# A nanobody at the surface of a bleomycin resistance protein

The starting design is a nanobody that sits across strands and loops of its target, a bleomycin resistance protein from Rhodobacterales. All structures and binding changes here come from computer modelling, with nothing measured.

Target sequence: MRLGRATPILRMFDEGKAREFYVDWLQFKVQFEHRFGANMPLYLGLVRDDLELHLSEHHGDTTPGTRVRLAVDGIHAFYDDIASRRYAFLRPGAPQKQEWGEWDLTLTDPFGNKLTFYENMQ

Starting nanobody: QVQLVESGGGSVQAGGSLRLSCAASGYTKSIKVMGWFRQAPGKEREGVAALNLALGGQYYADSVKGRFTVSLDNAKNTVYLQMNSLKPEDTALYYCAAQEKLTTSSESEQEDYYWGQGTQVTVSA

Folding the sequences together gives this model.
């Protein structure tokens, strides 16, 4: 028996804002989406490379304002990639060097979730 | 290949409770979501509550949140809708529904579901 990767579920409050941030800017792809009826909450499955994230409009799936740490191989290239595209509400700062031996970059999504991308220094 | 049979409908006074059951049979391992719709006379059918069996989670329409609870007996492949604090506005034909796929669009609702026959809920003032 072997445990695998986590798939975080993050709270969203607006489909359009979620797609602007995660799909248009950060270039995640929608792996699946689900809404049981037109009047029901939306659930999105998002992927980029090996990273999977889910977004839910349902309050019971997750706590709003959650932070997740996301390992990156090539964080400076990742920064260059996202900085090459415009997002109306945030201009990312470059990765910051930390005394404990990592580079990291935190993005806050439209719903208050914090995505801390990190790479250990070598 | 999936059959859904509802039960538990009936008449109750406002403020009362009912529990609906939906037993699934056939090739049920492919089901990803089970839940409930309702349709009142002269209105469009609307979602009420659902369980996402693939991803977890319980979803509710705003009009029933806090009053209705959806649950699963996995051993019996049966979904329940516990309806508390019933109002006359809850009067409708309630349908059990199941989906095999998670990708949907609002324009494809009928073609993406298995449907039960419906069970009537009547709430008198």
């Amino acid at each position: 028996m072997r445990l695998g990767r986590a798939t975080p579920i993050l709270r969203m409050f607006d489909e359009g804002k979620a797609r602007e941030f995660y799909v248009d800017w950060l270039q995640f792809k929608v792996q699946f989406e689900h809404r049981f009826g037109a009047n029901m909450p939306l659930y999105l499955g998002l992927v980029r490379d090996d990273l999977e994230l889910h977004l839910s409009e349902h309050h019971g799936d997750t706590t709003p304002g959650t932070r997740v740490r996301l390992a990156v191989d090539g964080i400076h290239a990742f920064y260059d990639d996202i900085a090459s595209r415009r997002y109306a509400f945030l201009r990312p700062g470059a990765p910051q060097k930390q005394e404990w031996g990592e580079w990291d970059l935190t993005l806050t999504d439209p719903f208050g979730n914090k995505l801390t991308f990190y790479e250990n220094m070598q | 290949q999936v059959q859904l049979v509802e039960s538990g409908g009936g008449s109750v006074q406002a403020g009362g409770s009912l529990r609906l059951s939906c037993a699934a049979s056939g090739y049920t391992k492919s089901i990803k979501v089970m839940g409930w719709f309702r349709q009142a006379p002269g209105k469009e059918r609307e979602g009420v509550a659902a369980l996402n069996l693939a991803l977890g989670g319980q979803y509710y329409a705003d009009s029933v949140k806090g009053r209705f609870t959806v649950s699963l007996d996995n051993a019996k492949n049966t979904v329940y809708l516990q309806m508390n604090s019933l109002k006359p506005e809850d009067t409708a034909l309630y349908y059990c529904a199941a989906q095999e796929k998670l990708t949907t669009s609002s324009e494809s609702e009928q073609e993406d579901y298995y449907w039960g026959q419906g069970t009537q809920v009547t709430v008198s003032a």

Numbering runs sequentially along each chain, without an antibody numbering scheme. Nanobody V33, F37, A50, Q99 and Y113 gather around target F36. CDR3 runs beside the target's F32–H34 strand, while CDR2 reaches target Y43, H58 and D61. Each variant makes substitutions in the incumbent, the best nanobody so far, and is compared with it.

## CDR2 and its neighbors

Q: What happens with Y to H at position 59, in CDR2?

A: The substitution is computed to be favorable. Tyrosine rests against target H58 and hydrogen-bonds to D61. Histidine keeps both interactions and also reaches target P41 and Y43, perhaps because its smaller polar ring settles in more closely. This variant becomes the incumbent.

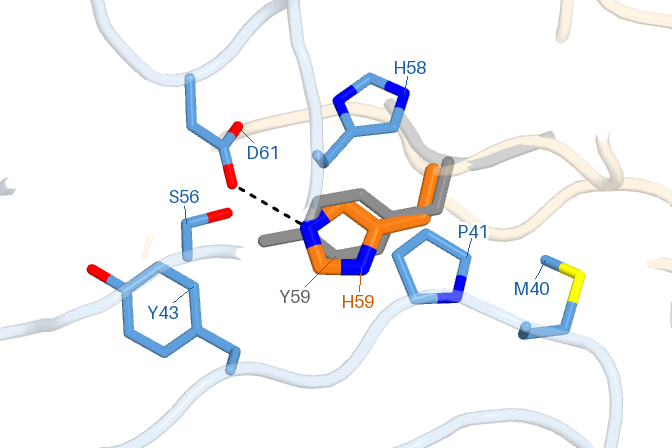
Y to H at position 59 near target P41, Y43, H58 and D61, with the old side chain gray, the new one orange and target residues blue. Only one of the repeated predictions is pictured each time, with dashes for its possible hydrogen bonds; the text follows the consensus of the predictions, so the two can differ.

Q: What about H back to Y at position 59, with L to F at position 102 in CDR3?

A: The pair comes out behind in the prediction. Tyrosine lacks histidine's contact with target P41 and its hydrogen bond to D61, while phenylalanine meets target F32 and H34 as leucine does. Undoing the earlier gain could explain the result, leaving phenylalanine's own effect unclear.

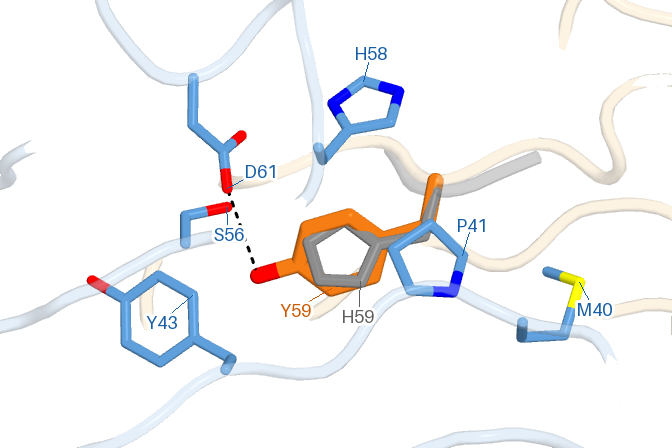
H to Y at position 59, beside target P41, Y43, H58 and D61.

Q: How does A to I at position 50, in CDR2, fare?

A: It is predicted to destabilize the complex severely. Alanine lies against target F36, and with isoleucine no reliable binding arrangement emerges. The larger, branched side chain probably crowds that ring.

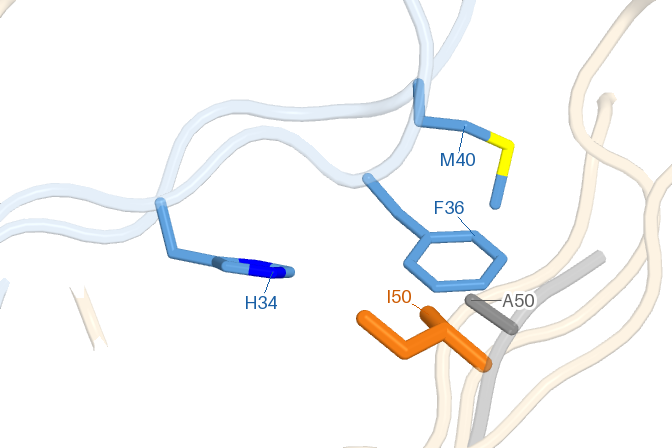
A to I at position 50, with target H34, F36 and M40.

## The loops facing the target's strands

Q: What does T to G at position 104, in CDR3, do?

A: It comes out about level in the prediction, so the incumbent stays. Threonine and glycine both only graze target E33, suggesting that this side chain contributes little.

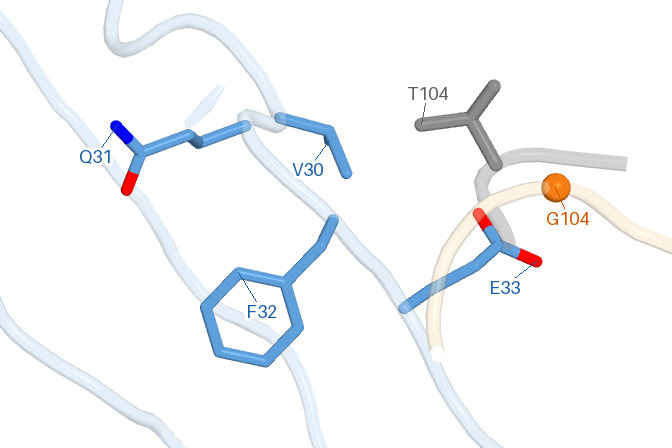
T to G at position 104, alongside target V30 through E33.

Q: And L to Q at position 55, in CDR2?

A: This is computed to be unfavorable. Leucine nestles against target F32 and Y43, whereas glutamine retains only Y43. A polar amide seems a poorer partner than a hydrocarbon for these aromatic rings.

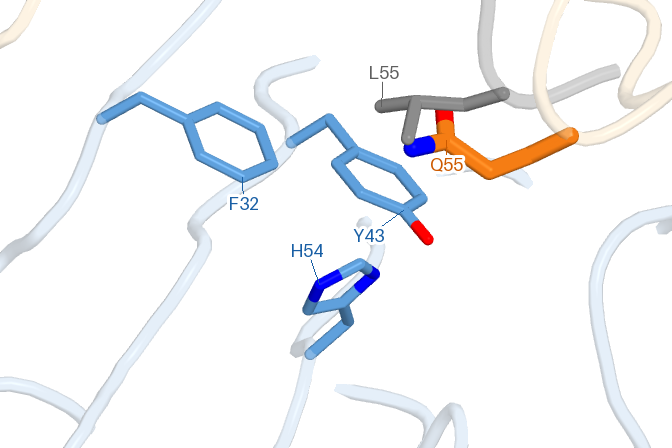
L to Q at position 55, near target F32, Y43 and H54.

Q: What follows from G to A at position 35, in CDR1, with S to P at position 106, in CDR3?

A: The variant falls far behind in the prediction, and its placement on the target is uncertain. Glycine just brushes target F36, and serine has no consistent target contact. An added methyl might crowd F36, or proline might distort CDR3; this pair cannot separate the two.

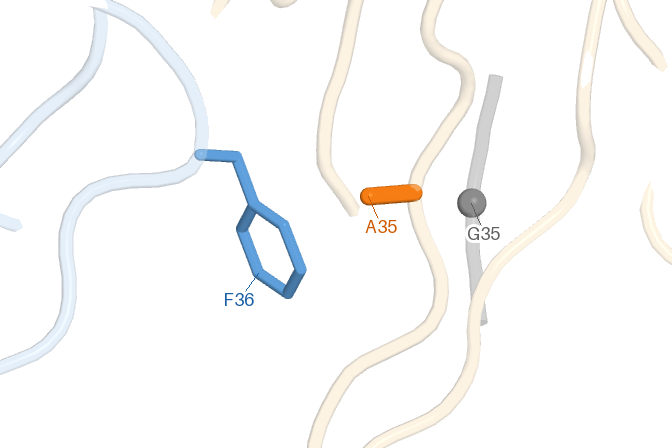
G to A at position 35, next to target F36.

Q: How does L to V at position 102 compare?

A: It is predicted to destabilize the complex. Leucine presses against target F32 and H34, but valine only skims that strand and is probably too short. Nanobody T103 picks up contact with target F32, while nanobody H59 loses target P41.

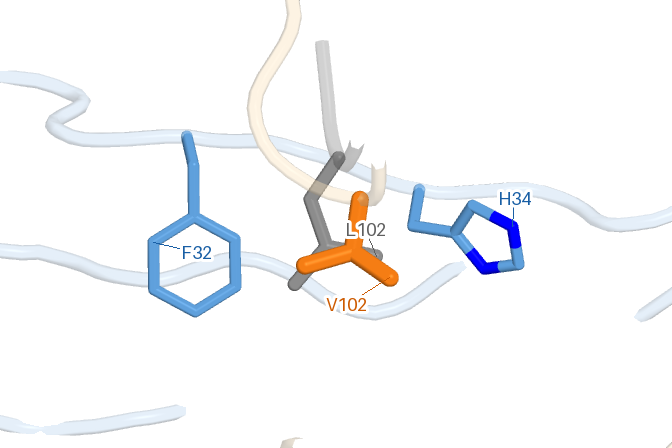
L to V at position 102, facing target F32 and H34.

Q: What about G to D at position 57, in CDR2?

A: The substitution is computed to be unfavorable. Glycine makes only glancing contact with target D61. Aspartate puts another negative charge close to it, so repulsion is the likely cost.

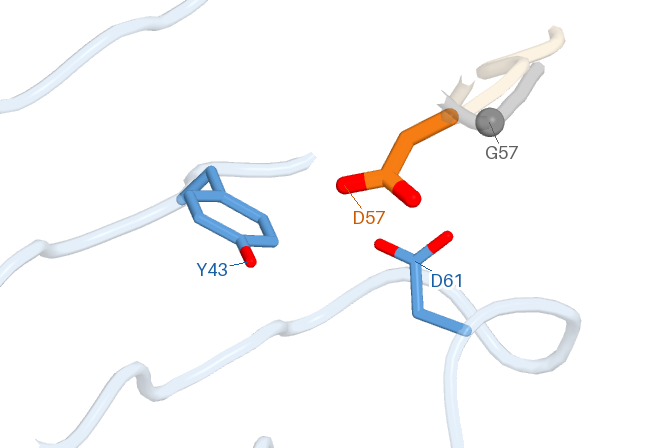
G to D at position 57, with target Y43 and D61.

## The aromatic patches

Q: What comes of V to Q at position 33, in CDR1, with Y to M at position 113, in CDR3?

A: The pair is predicted to destabilize the complex greatly. Glutamine trades valine's packing on target H34 for a hydrogen bond, and methionine lacks tyrosine's hydrogen bond to the backbone of target F36. Both still touch F36.

Elsewhere, nanobody H59 and Q99 lose their hydrogen bonds to target D61 and H34, respectively, and nanobody L102 leaves target F32. This suggests a wider disturbance that cannot be assigned to either substitution alone.

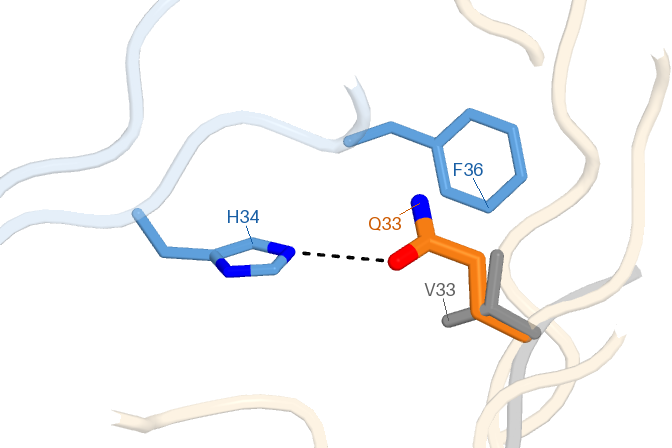
V to Q at position 33 near target H34 and F36, with the old nanobody laid onto the new pose.

Q: How do G to F at position 57 and L to I at position 102 fare together?

A: They come out ahead in the prediction. Where glycine offers almost nothing, phenylalanine lies against target I9, Y43 and D61. Isoleucine preserves leucine's contacts with target F32 and H34, though nanobody Q58 loses its backbone hydrogen bond to target H58.

The uncharged ring plausibly helps by covering more surface, but neither substitution is tested alone. Both carry forward, joining H59 in the new incumbent.

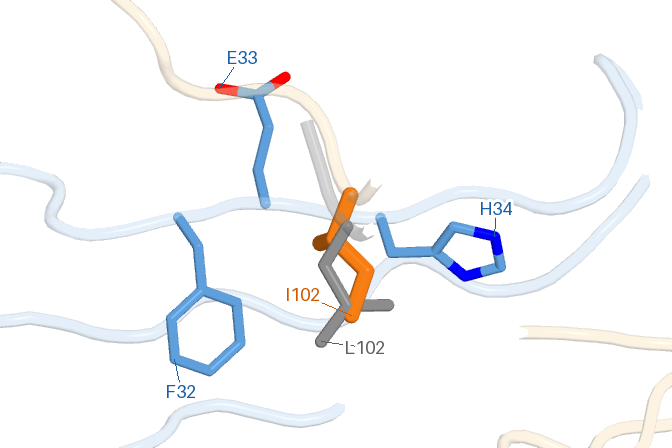
L to I at position 102, beside target F32, E33 and H34.

Q: What about V to Q at position 33, with S to P at position 105 in CDR3?

A: This pair is computed to be unfavorable. Glutamine keeps valine's contact with target F36 but loses H34. Proline meets target V30, whereas serine only grazes E33. Nanobody Q99 also loses its hydrogen bond to target H34 and its contact with F36. That happens to the hydrogen bond in both Q33 variants, hinting that glutamine unsettles this cluster, although it never appears alone.

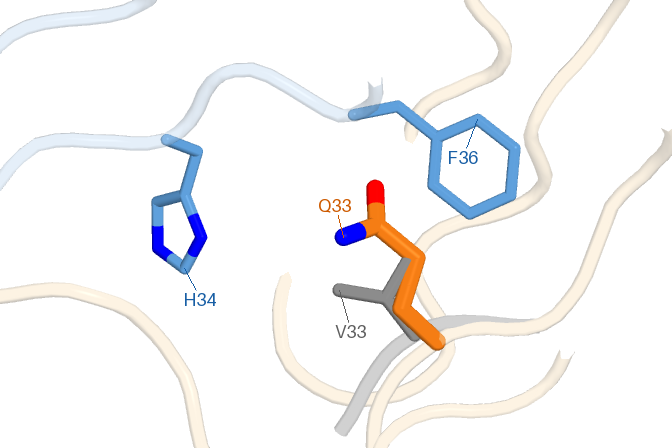
V to Q at position 33, with target H34 and F36.

## Target F36 and its surroundings

Q: What does G to D at position 35 do?

A: It is computed to be strongly unfavorable, with no dependable model of the complex. Glycine lies just within reach of target F36, so aspartate probably forces both bulk and charge into a tight, nonpolar spot.

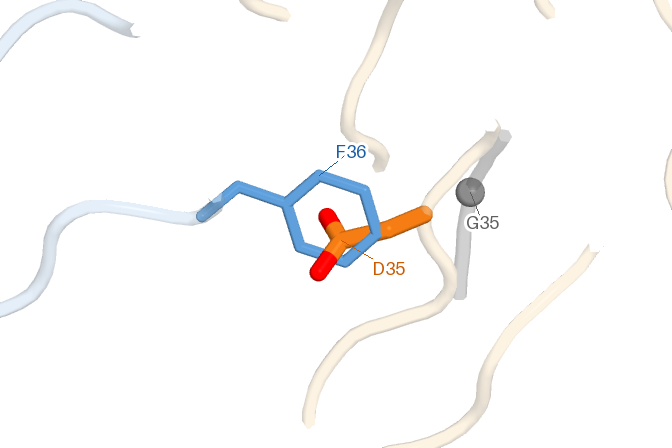
G to D at position 35 near target F36, with the variant laid onto the earlier design's pose.

Q: And G to S at the same position?

A: This variant comes out far behind in the prediction, again without a trustworthy placement. Serine is small and neutral, so charge cannot be the whole story. Together with the alanine and aspartate variants, it suggests that only glycine fits beside target F36, or that the nanobody's backbone needs glycine here.

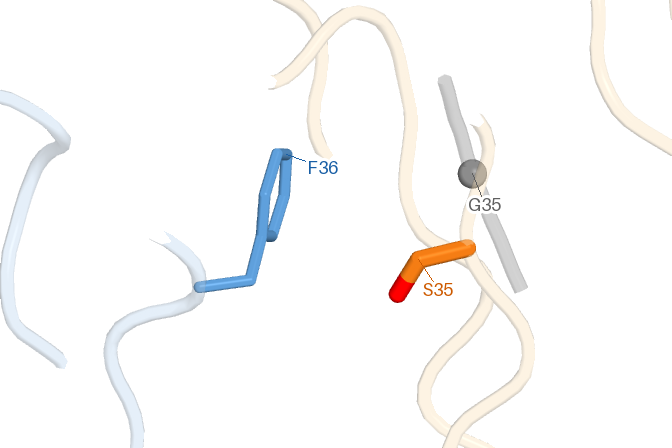
G to S at position 35, beside target F36.

Q: What happens with Y to K at position 113?

A: The substitution is computed to be roughly neutral and is not carried forward. Like tyrosine, lysine lies along target F36 and hydrogen-bonds to its backbone. A long side chain ending in a hydrogen-bond donor may be enough here, and methionine has no such donor.

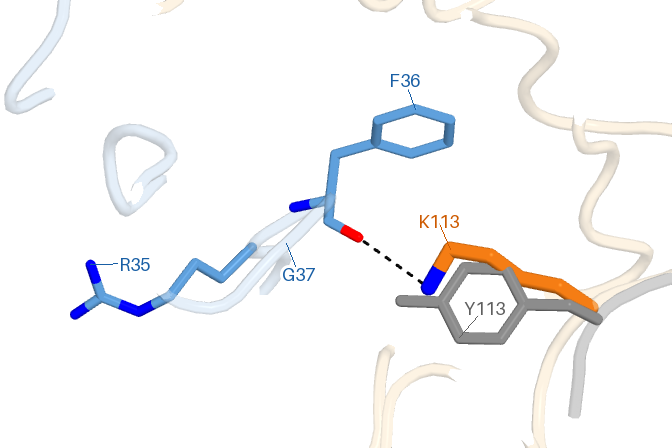
Y to K at position 113, near target R35, F36 and G37.

Q: How does A to V at position 50 fare with L to E at position 55?

A: The pair is predicted to destabilize the complex. Valine touches target F36 as alanine does, while glutamate keeps leucine's contact with target F32 but loses Y43. Nanobody F57 parts from target I9 and D61, and nanobody Q99 from target F36. Crowding at position 50 and polarity at 55 both fit the earlier variants, and either could contribute.

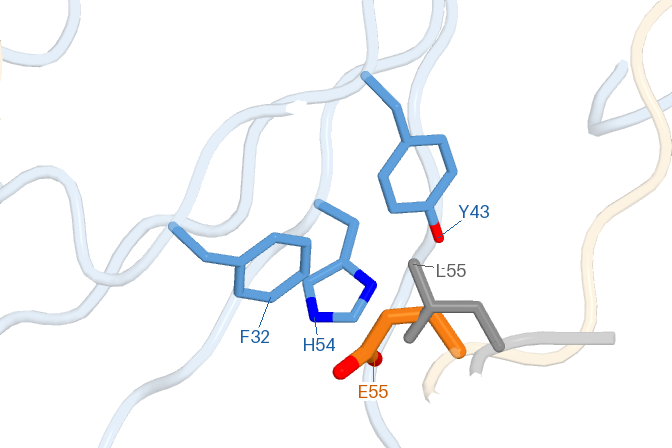
L to E at position 55, with target F32, Y43 and H54.

## The whole interface

The best design carries Y to H at position 59, G to F at position 57 and L to I at position 102. It comes out far ahead of the start in the prediction, with moderate confidence in the modelled interface.

Final nanobody: QVQLVESGGGSVQAGGSLRLSCAASGYTKSIKVMGWFRQAPGKEREGVAALNLALGFQHYADSVKGRFTVSLDNAKNTVYLQMNSLKPEDTALYYCAAQEKITTSSESEQEDYYWGQGTQVTVSA

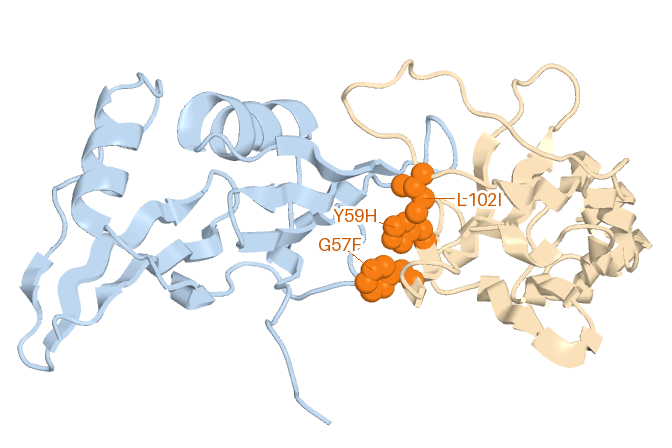
The final complex, with the target pale blue, the nanobody pale orange and side chains that differ from the start as orange spheres.

Around target F36, the predictions favor a close fit, with nanobody G35 and A50 leaving room while V33, F37, Q99 and Y113 contact the ring. Nanobody Q99 also hydrogen-bonds to target H34, and position 113 accepts tyrosine or lysine, both bonding to the target's backbone.

Along the target's F32–H34 strand, they favor leucine or isoleucine at nanobody position 102, beside the backbone pairing of nanobody T103 with target E33. Toward target Y43 and D61, they favor nonpolar L55, ring-shaped and hydrogen-bonding H59 and, in company with I102, aromatic F57 on the nanobody.

They disfavor added bulk at nanobody positions 35 and 50, polar replacements at 55 and possibly 33, a side chain as short as valine at 102, and negative charge at 57, next to target D61.